Student: The target is an endonuclease from Bacteriovoracales, possibly a single domain of it: MNWYVYVILTTKGKLYTGISTDPERRFVEHLCDSKKGAKYFRTDSPVMIVHLEEFETMSEALKREIAIKKWPASKKRGLIPPEIN

The starting nanobody is: QVQLVESGGGLVQAGGSLRLSCAASGFTVGSSSLWWYRQAPGKEREWVAAISSSSGRTWYADSVKGRFTISRDNAKNTVYLQMNSLKPEDTAVYYCNVLLYGPGEPSQNYWGQGTQVTVSA

In silico complex, binder last:
Amino acid sequence: MNWYVYVILTTKGKLYTGISTDPERRFVEHLCDSKKGAKYFRTDSPVMIVHLEEFETMSEALKREIAIKKWPASKKRGLIPPEIN
Amino acid sequence: QVQLVESGGGLVQAGGSLRLSCAASGFTVGSSSLWWYRQAPGKEREWVAAISSSSGRTWYADSVKGRFTISRDNAKNTVYLQMNSLKPEDTAVYYCNVLLYGPGEPSQNYWGQGTQVTVSA
């Protein structure tokens, strides 16, 4: 069972960082299920996942999540790849 | 080079059906999560459906549950969106999307050019 760190681009243009074993399920919970989704998404909606990293353990994913959350916004925005036309 | 090409859009009466295709090249659909989005004129792009790489599970926006089905054909490297019981509010350009990532590589979203779906009353 793998763990993922994910970053979600939101409707308000913010970047939300979390971890999960199933990033697709977690995205849907954030969008569609106010009881299971993060409280943040009560006032801002997820648009798409823009970053994903895979780890073998929850501990590794948690450490990475903490590190990403401490980054300044400019560094975190560097995780979003440029649009491809 | 990674490419996604949508097809199968068109004009259909309300209550009708369409099947969209997303043909992929440059990566394997069976090992990647693929997403369908749509964008109506003057609106933001919104998520419609997803199929997970890790489990093959499918997910749907509430507005399309029970009417739309996402699937994939690994032999054809193609993902489909079967759209039944279409409504005028389903009118939009439909896009498929993949997020590719790997160790030491920045994550990258790829989009197709989109396919127009128009549902007349």

Tutor: All structures and binding outcomes here are computational estimates, and none has been measured.

Student: Should S107V+Q108F, numbered sequentially along the nanobody, be considered a gain-of-binding variant?

Tutor: No, predicted binding falls sharply, and no reliable pose emerges. In CDR3, S107 hydrogen-bonds to the target's H51 and L52 backbone, while Q108 has no lasting contact. Losing the serine hydroxyl may matter, but the two mutations are not separated.

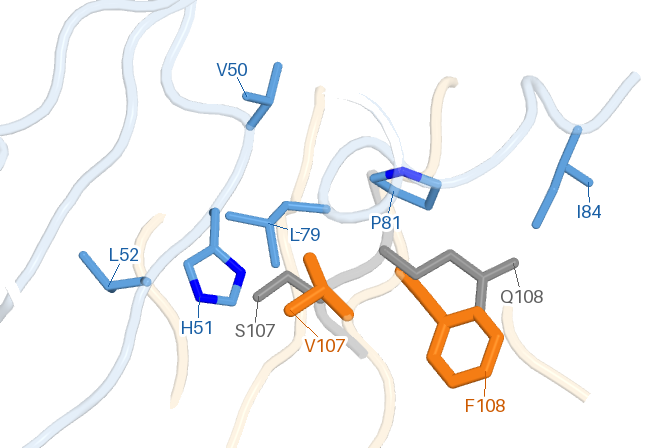
S107V+Q108F overlaid on the earlier pose near target H51 and L52, with old side chains gray, new ones orange and target residues blue. Each close-up shows one of several predicted models, with close polar atoms joined by dashes; the text counts only contacts that most of the models share.

Student: Could N109T cost the binder some of its grip?

Tutor: Yes, the modelled grip loosens. N109 in CDR3 lies against the target's M48 and hydrogen-bonds to its I49 backbone. Threonine touches P81 instead, perhaps being too short to reach that strand.

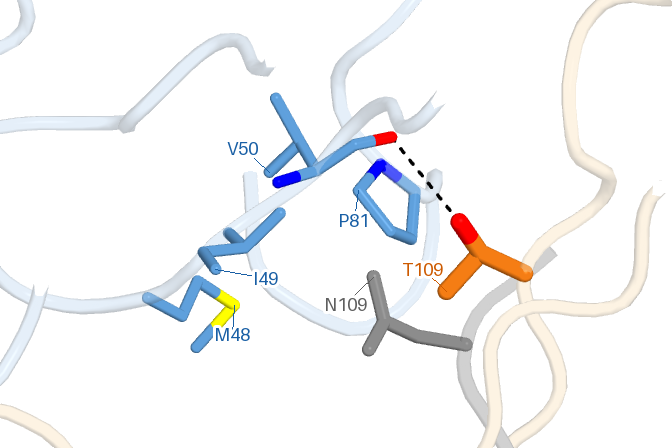
N109T with target M48, I49 and P81.

Student: Could Q108T weaken the interaction?

Tutor: Unlikely; it should stay similar. Neither residue holds a contact with the target, which may explain the tolerance. The starting design remains the incumbent.

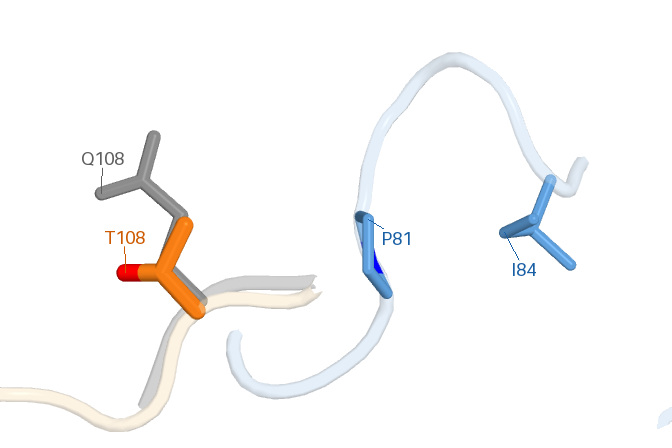
Q108T with target P81 and I84.

Student: Does L99G+Y101D gain binding?

Tutor: No, it is predicted to lose heavily, with no dependable pose. In CDR3, L99 covers the target strand from I49 to L52, and Y101 rests on Y4 and L52. Glycine and aspartate probably strip away that hydrophobic cover.

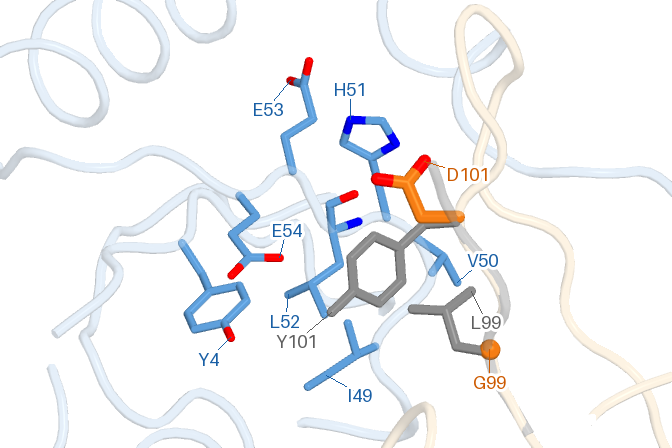
L99G+Y101D overlaid on the earlier pose near target Y4 and I49 to L52.

Student: Could W59L+Y101E loosen the grip?

Tutor: Yes, greatly in the prediction, and the pose becomes uncertain. W59 in CDR2 lies on the target's helix at R25 and V28. Leucine offers less surface there, while glutamate puts charge in place of Y101's ring. Either could be responsible.

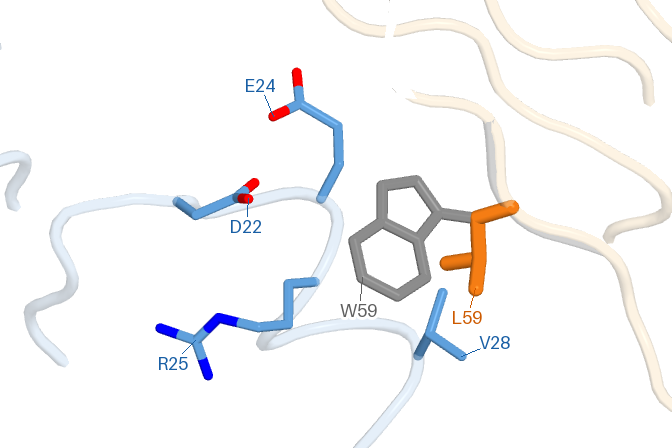
W59L overlaid on the earlier pose near target R25 and V28.

Student: Could E105R weaken the interaction?

Tutor: Unlikely; it should strengthen it, and this design becomes the incumbent. Contacts don't explain the gain, since neither residue at this CDR3 position steadily touches the target. Positive charge might suit the target's acidic E53, E54 and E56 from a distance.

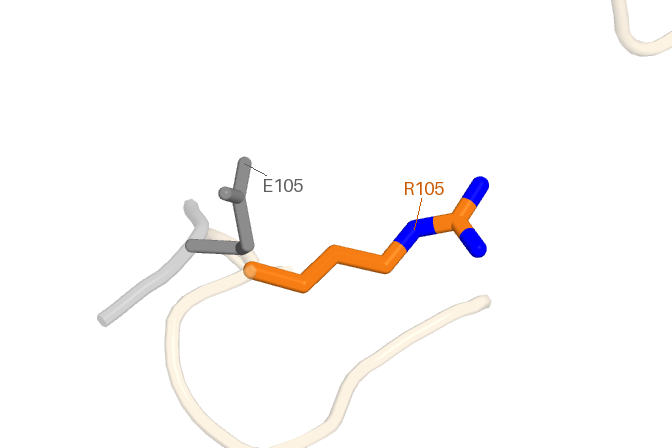
E105R, with no target residue close enough to draw.

Student: Is L99F+Y101F a gain-of-binding variant?

Tutor: No, computed binding drops steeply, leaving no trustworthy pose. Both residues stay hydrophobic, so that alone seems insufficient. Phenylalanine may fit poorly where L99 meets the target's I49 to H51, or Y101's hydroxyl may matter near Y4 and L52.

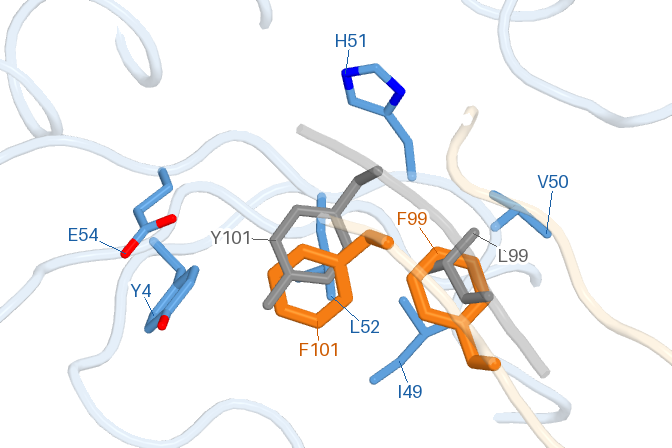
L99F+Y101F overlaid on the earlier pose near target Y4 and I49 to L52.

Student: Could W35V+S107L cost some grip?

Tutor: Yes, the predicted grip is far looser, and the pose shifts. W35 in CDR1 spans the target's E24, F27 and I49, whereas valine touches L31. L107 lies along I49 to H51 but loses serine's bond to the L52 backbone. Both mutations could unseat the binder.

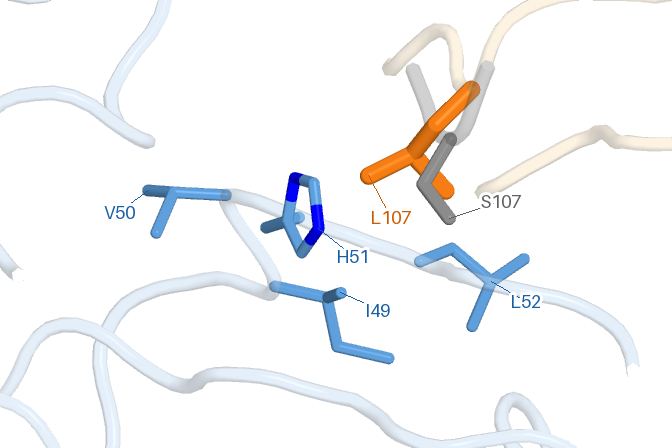
S107L near target I49 to L52, with the old binder overlaid on the new pose.

Student: Could L99Y+Y101R weaken the interaction?

Tutor: Yes, it likely weakens it severely, and no convincing pose forms. The mutations bring bulk and charge to the largely hydrophobic patch around the target's V50 and L52. Because both positions change together, neither takes the blame alone.

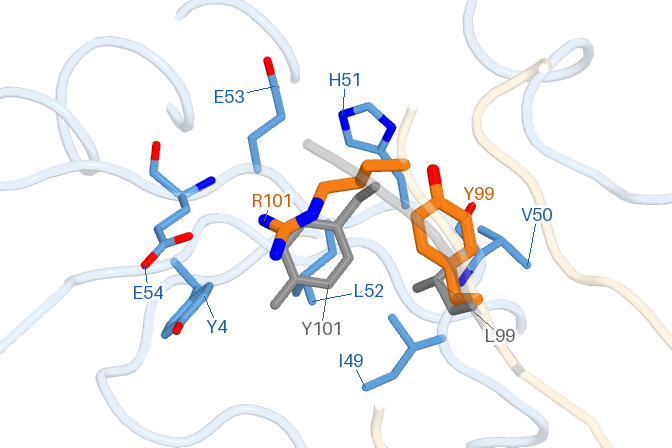
L99Y+Y101R overlaid on the earlier pose near target Y4 and I49 to L52.

Student: Should S32Y+L34M+S53R count as gaining binding?

Tutor: Yes, it gains predicted binding and becomes the incumbent. CDR1 positions 32 and 34 have no stable target contact before or after. In CDR2, arginine reaches where serine does not, hydrogen-bonding to the target's Y4 and forming a salt bridge with E24. That makes it the likeliest contributor.

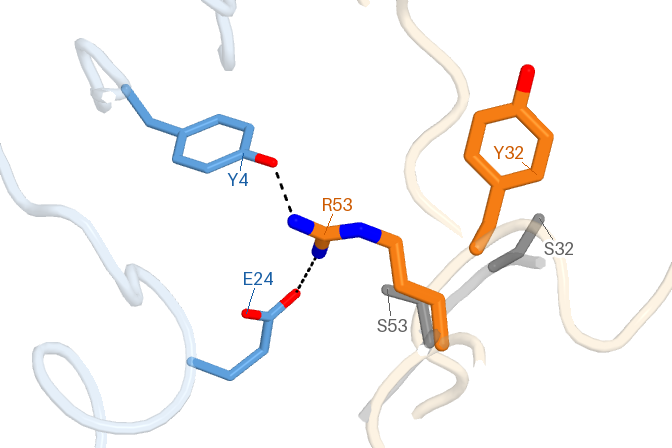
S53R and S32Y with target Y4 and E24.

Student: Could S55D+P103I loosen the grip?

Tutor: No, the modelled grip tightens, giving a new incumbent. Position 55 in CDR2 stays out of contact. Unlike proline, I103 in CDR3 rests on the target's E54 and E56, and its backbone hydrogen-bonds to E54. The binder's P106 now meets E53, and S107 pairs backbones with L52. This closer fit along the strand may outweigh losses elsewhere, including binder Y37's bond to V47.

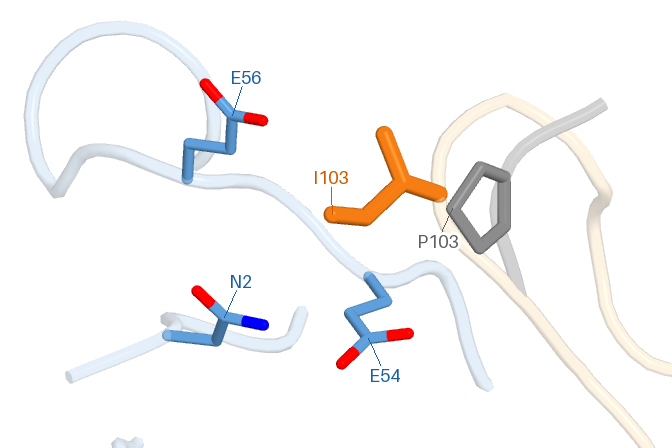
P103I near target E54 and E56, with the old binder overlaid on the new pose.

Student: Could R57N+Y101M+I103Y weaken the interaction?

Tutor: Yes, it likely does. In CDR2, R57's salt bridge to the target's D22 disappears, and Y103 only grazes E53 and E54, losing the backbone bond. M101 keeps tyrosine's partners, so the other mutations look more suspect.

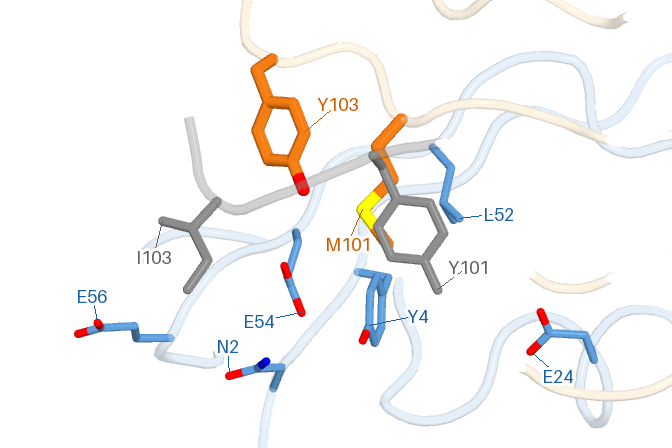
Y101M and I103Y with target Y4, L52, E54 and E56.

Student: Does S33F+G102F gain binding?

Tutor: No, the predicted loss is large. S33 in CDR1 hydrogen-bonds to the target's E24, whereas phenylalanine merely leans on E24 and R25. The binder's framework W47 also leaves F27 and V28, suggesting that bulk disturbs the fit against the helix. Position 102 only brushes E54 either way, but may contribute.

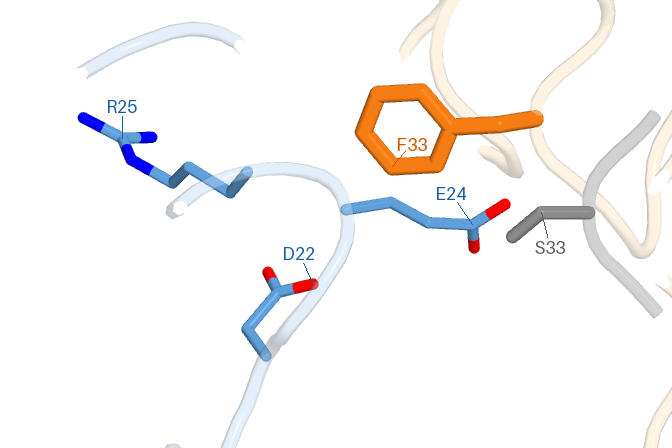
S33F with target E24 and R25.

Student: Could R53S+I103L cost some grip?

Tutor: Yes, the computed grip loosens. Serine gives up R53's bond to the target's Y4. L103 lies along E54 to E56, and a backbone bond to E54 now comes from the binder's G104, so leucine may be an adequate substitute.

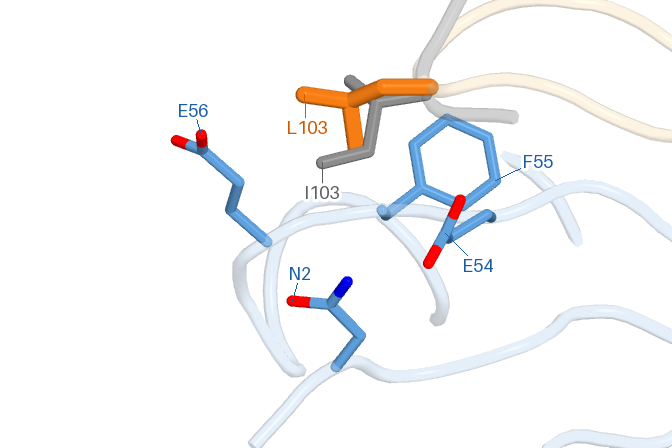
I103L with target E54, F55 and E56.

Student: Could R53S+I103R+N109H weaken the interaction?

Tutor: Yes, it should weaken it greatly. R103 gains a salt bridge to the target's E56, and H109 adds contacts from M48 to V50. But the bonds to Y4 and E54 vanish, as does S107's backbone pairing with L52. The new contacts apparently cannot compensate.

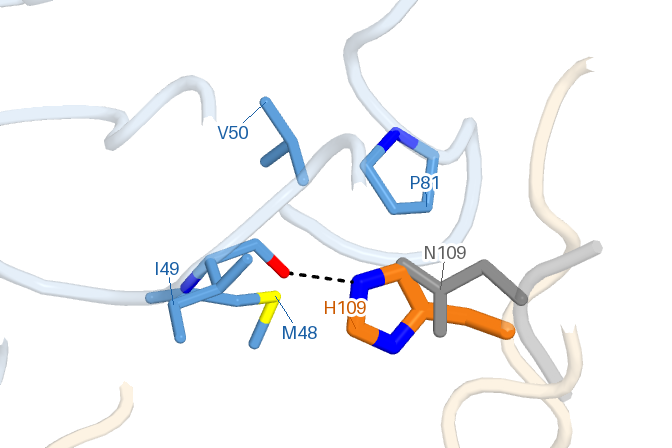
N109H with target M48, I49, V50 and P81.

Student: Is S33N a gain-of-binding variant?

Tutor: No, predicted binding falls sharply, although asparagine still hydrogen-bonds to the target's E24. Farther away, the binder's P106 leaves E53 and S107 loses its backbone pairing with L52. As with phenylalanine, a larger side chain may disturb how the whole binder sits.

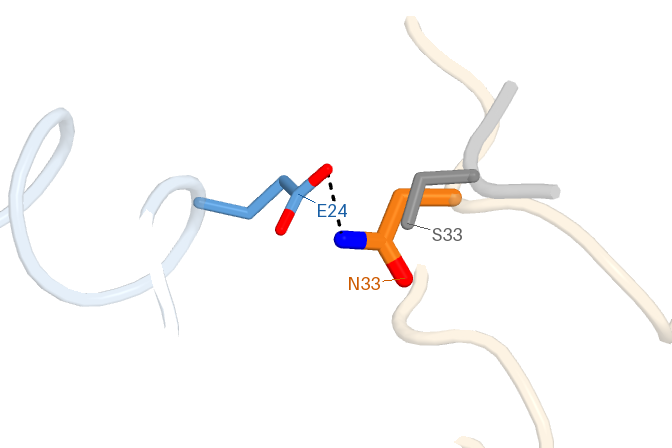
S33N with target E24.

Student: Could R53A+R57S+I103P loosen the grip?

Tutor: Yes, it loosens in the model. All these positions lose their target contacts, with Y4, D22 and E54/E56 respectively. Alanine and serine lack arginine's reach and charge, and proline has no backbone NH to donate, though their shares of the loss are unknown.

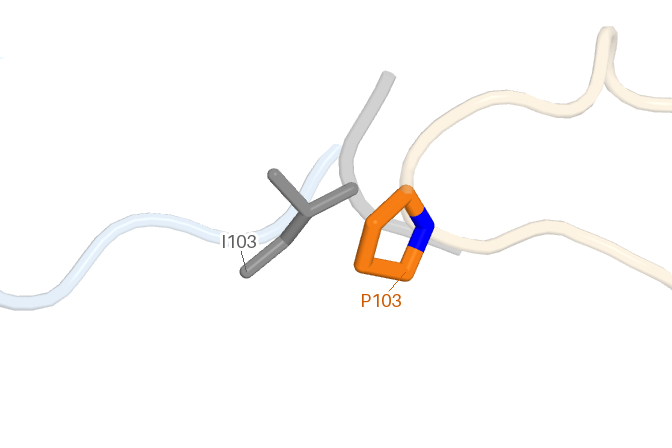
I103P with the old binder overlaid on the new pose and no target residue close enough to draw.

Student: Could R53S alone weaken the interaction?

Tutor: Yes, it likely does. The bond to the target's Y4 goes and nothing replaces it. This isolates R53's contribution, and could account for the loss with R53S+I103L.

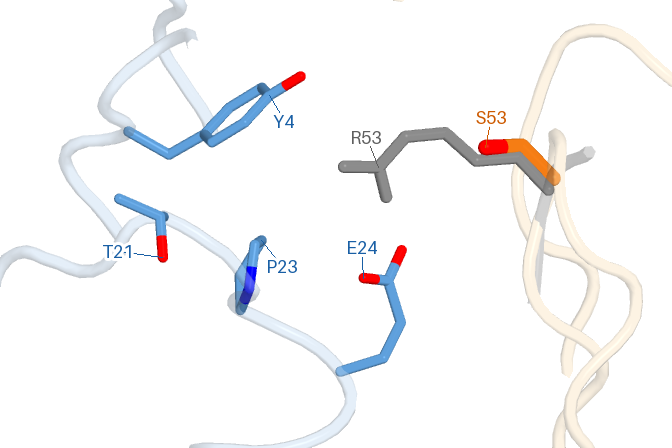
R53S with target Y4 and E24.

Student: Which design is best overall?

Tutor: The incumbent, carrying S32Y+L34M+S53R+S55D+P103I+E105R, has a confidently modelled interface and far better predicted binding than the start: QVQLVESGGGLVQAGGSLRLSCAASGFTVGSYSMWWYRQAPGKEREWVAAISRSDGRTWYADSVKGRFTISRDNAKNTVYLQMNSLKPEDTAVYYCNVLLYGIGRPSQNYWGQGTQVTVSA

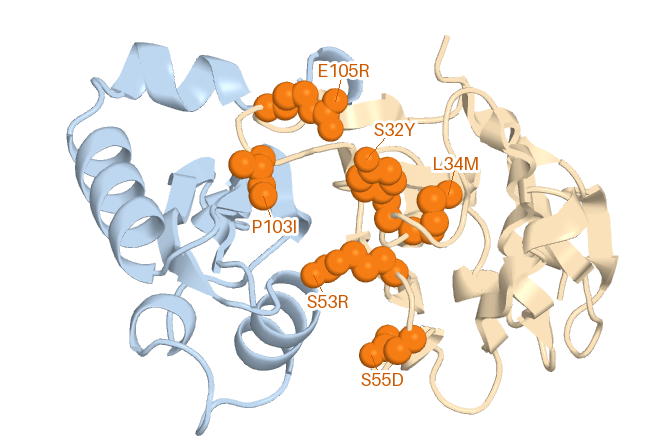
The final complex, with the target pale blue, the binder pale orange and side chains that differ from the start as orange spheres.

Student: What does this target want from a binder?

Tutor: The predictions favor covering both its helix and its strand. Against the helix, they keep the binder's W35, W47 and W59 over the target's E24 to L31, with a small serine at 33 bonding to E24. Long arginines at 53 and 57 reach the target's Y4 and D22, the evidence being firmest for R53.

Along the strand, they favor the binder's L99 and Y101 on the patch around target L52, an aliphatic residue at 103 beside E54, and S107 bonded to the L52 backbone. They also prefer asparagine to threonine at 109, and arginine to glutamate at 105.

They argue against enlarging S33, shortening R53 or replacing L99 and Y101 together. Shrinking W35 or W59 and putting a hydrophobic residue at 107 also look risky, though these are tried only alongside other mutations.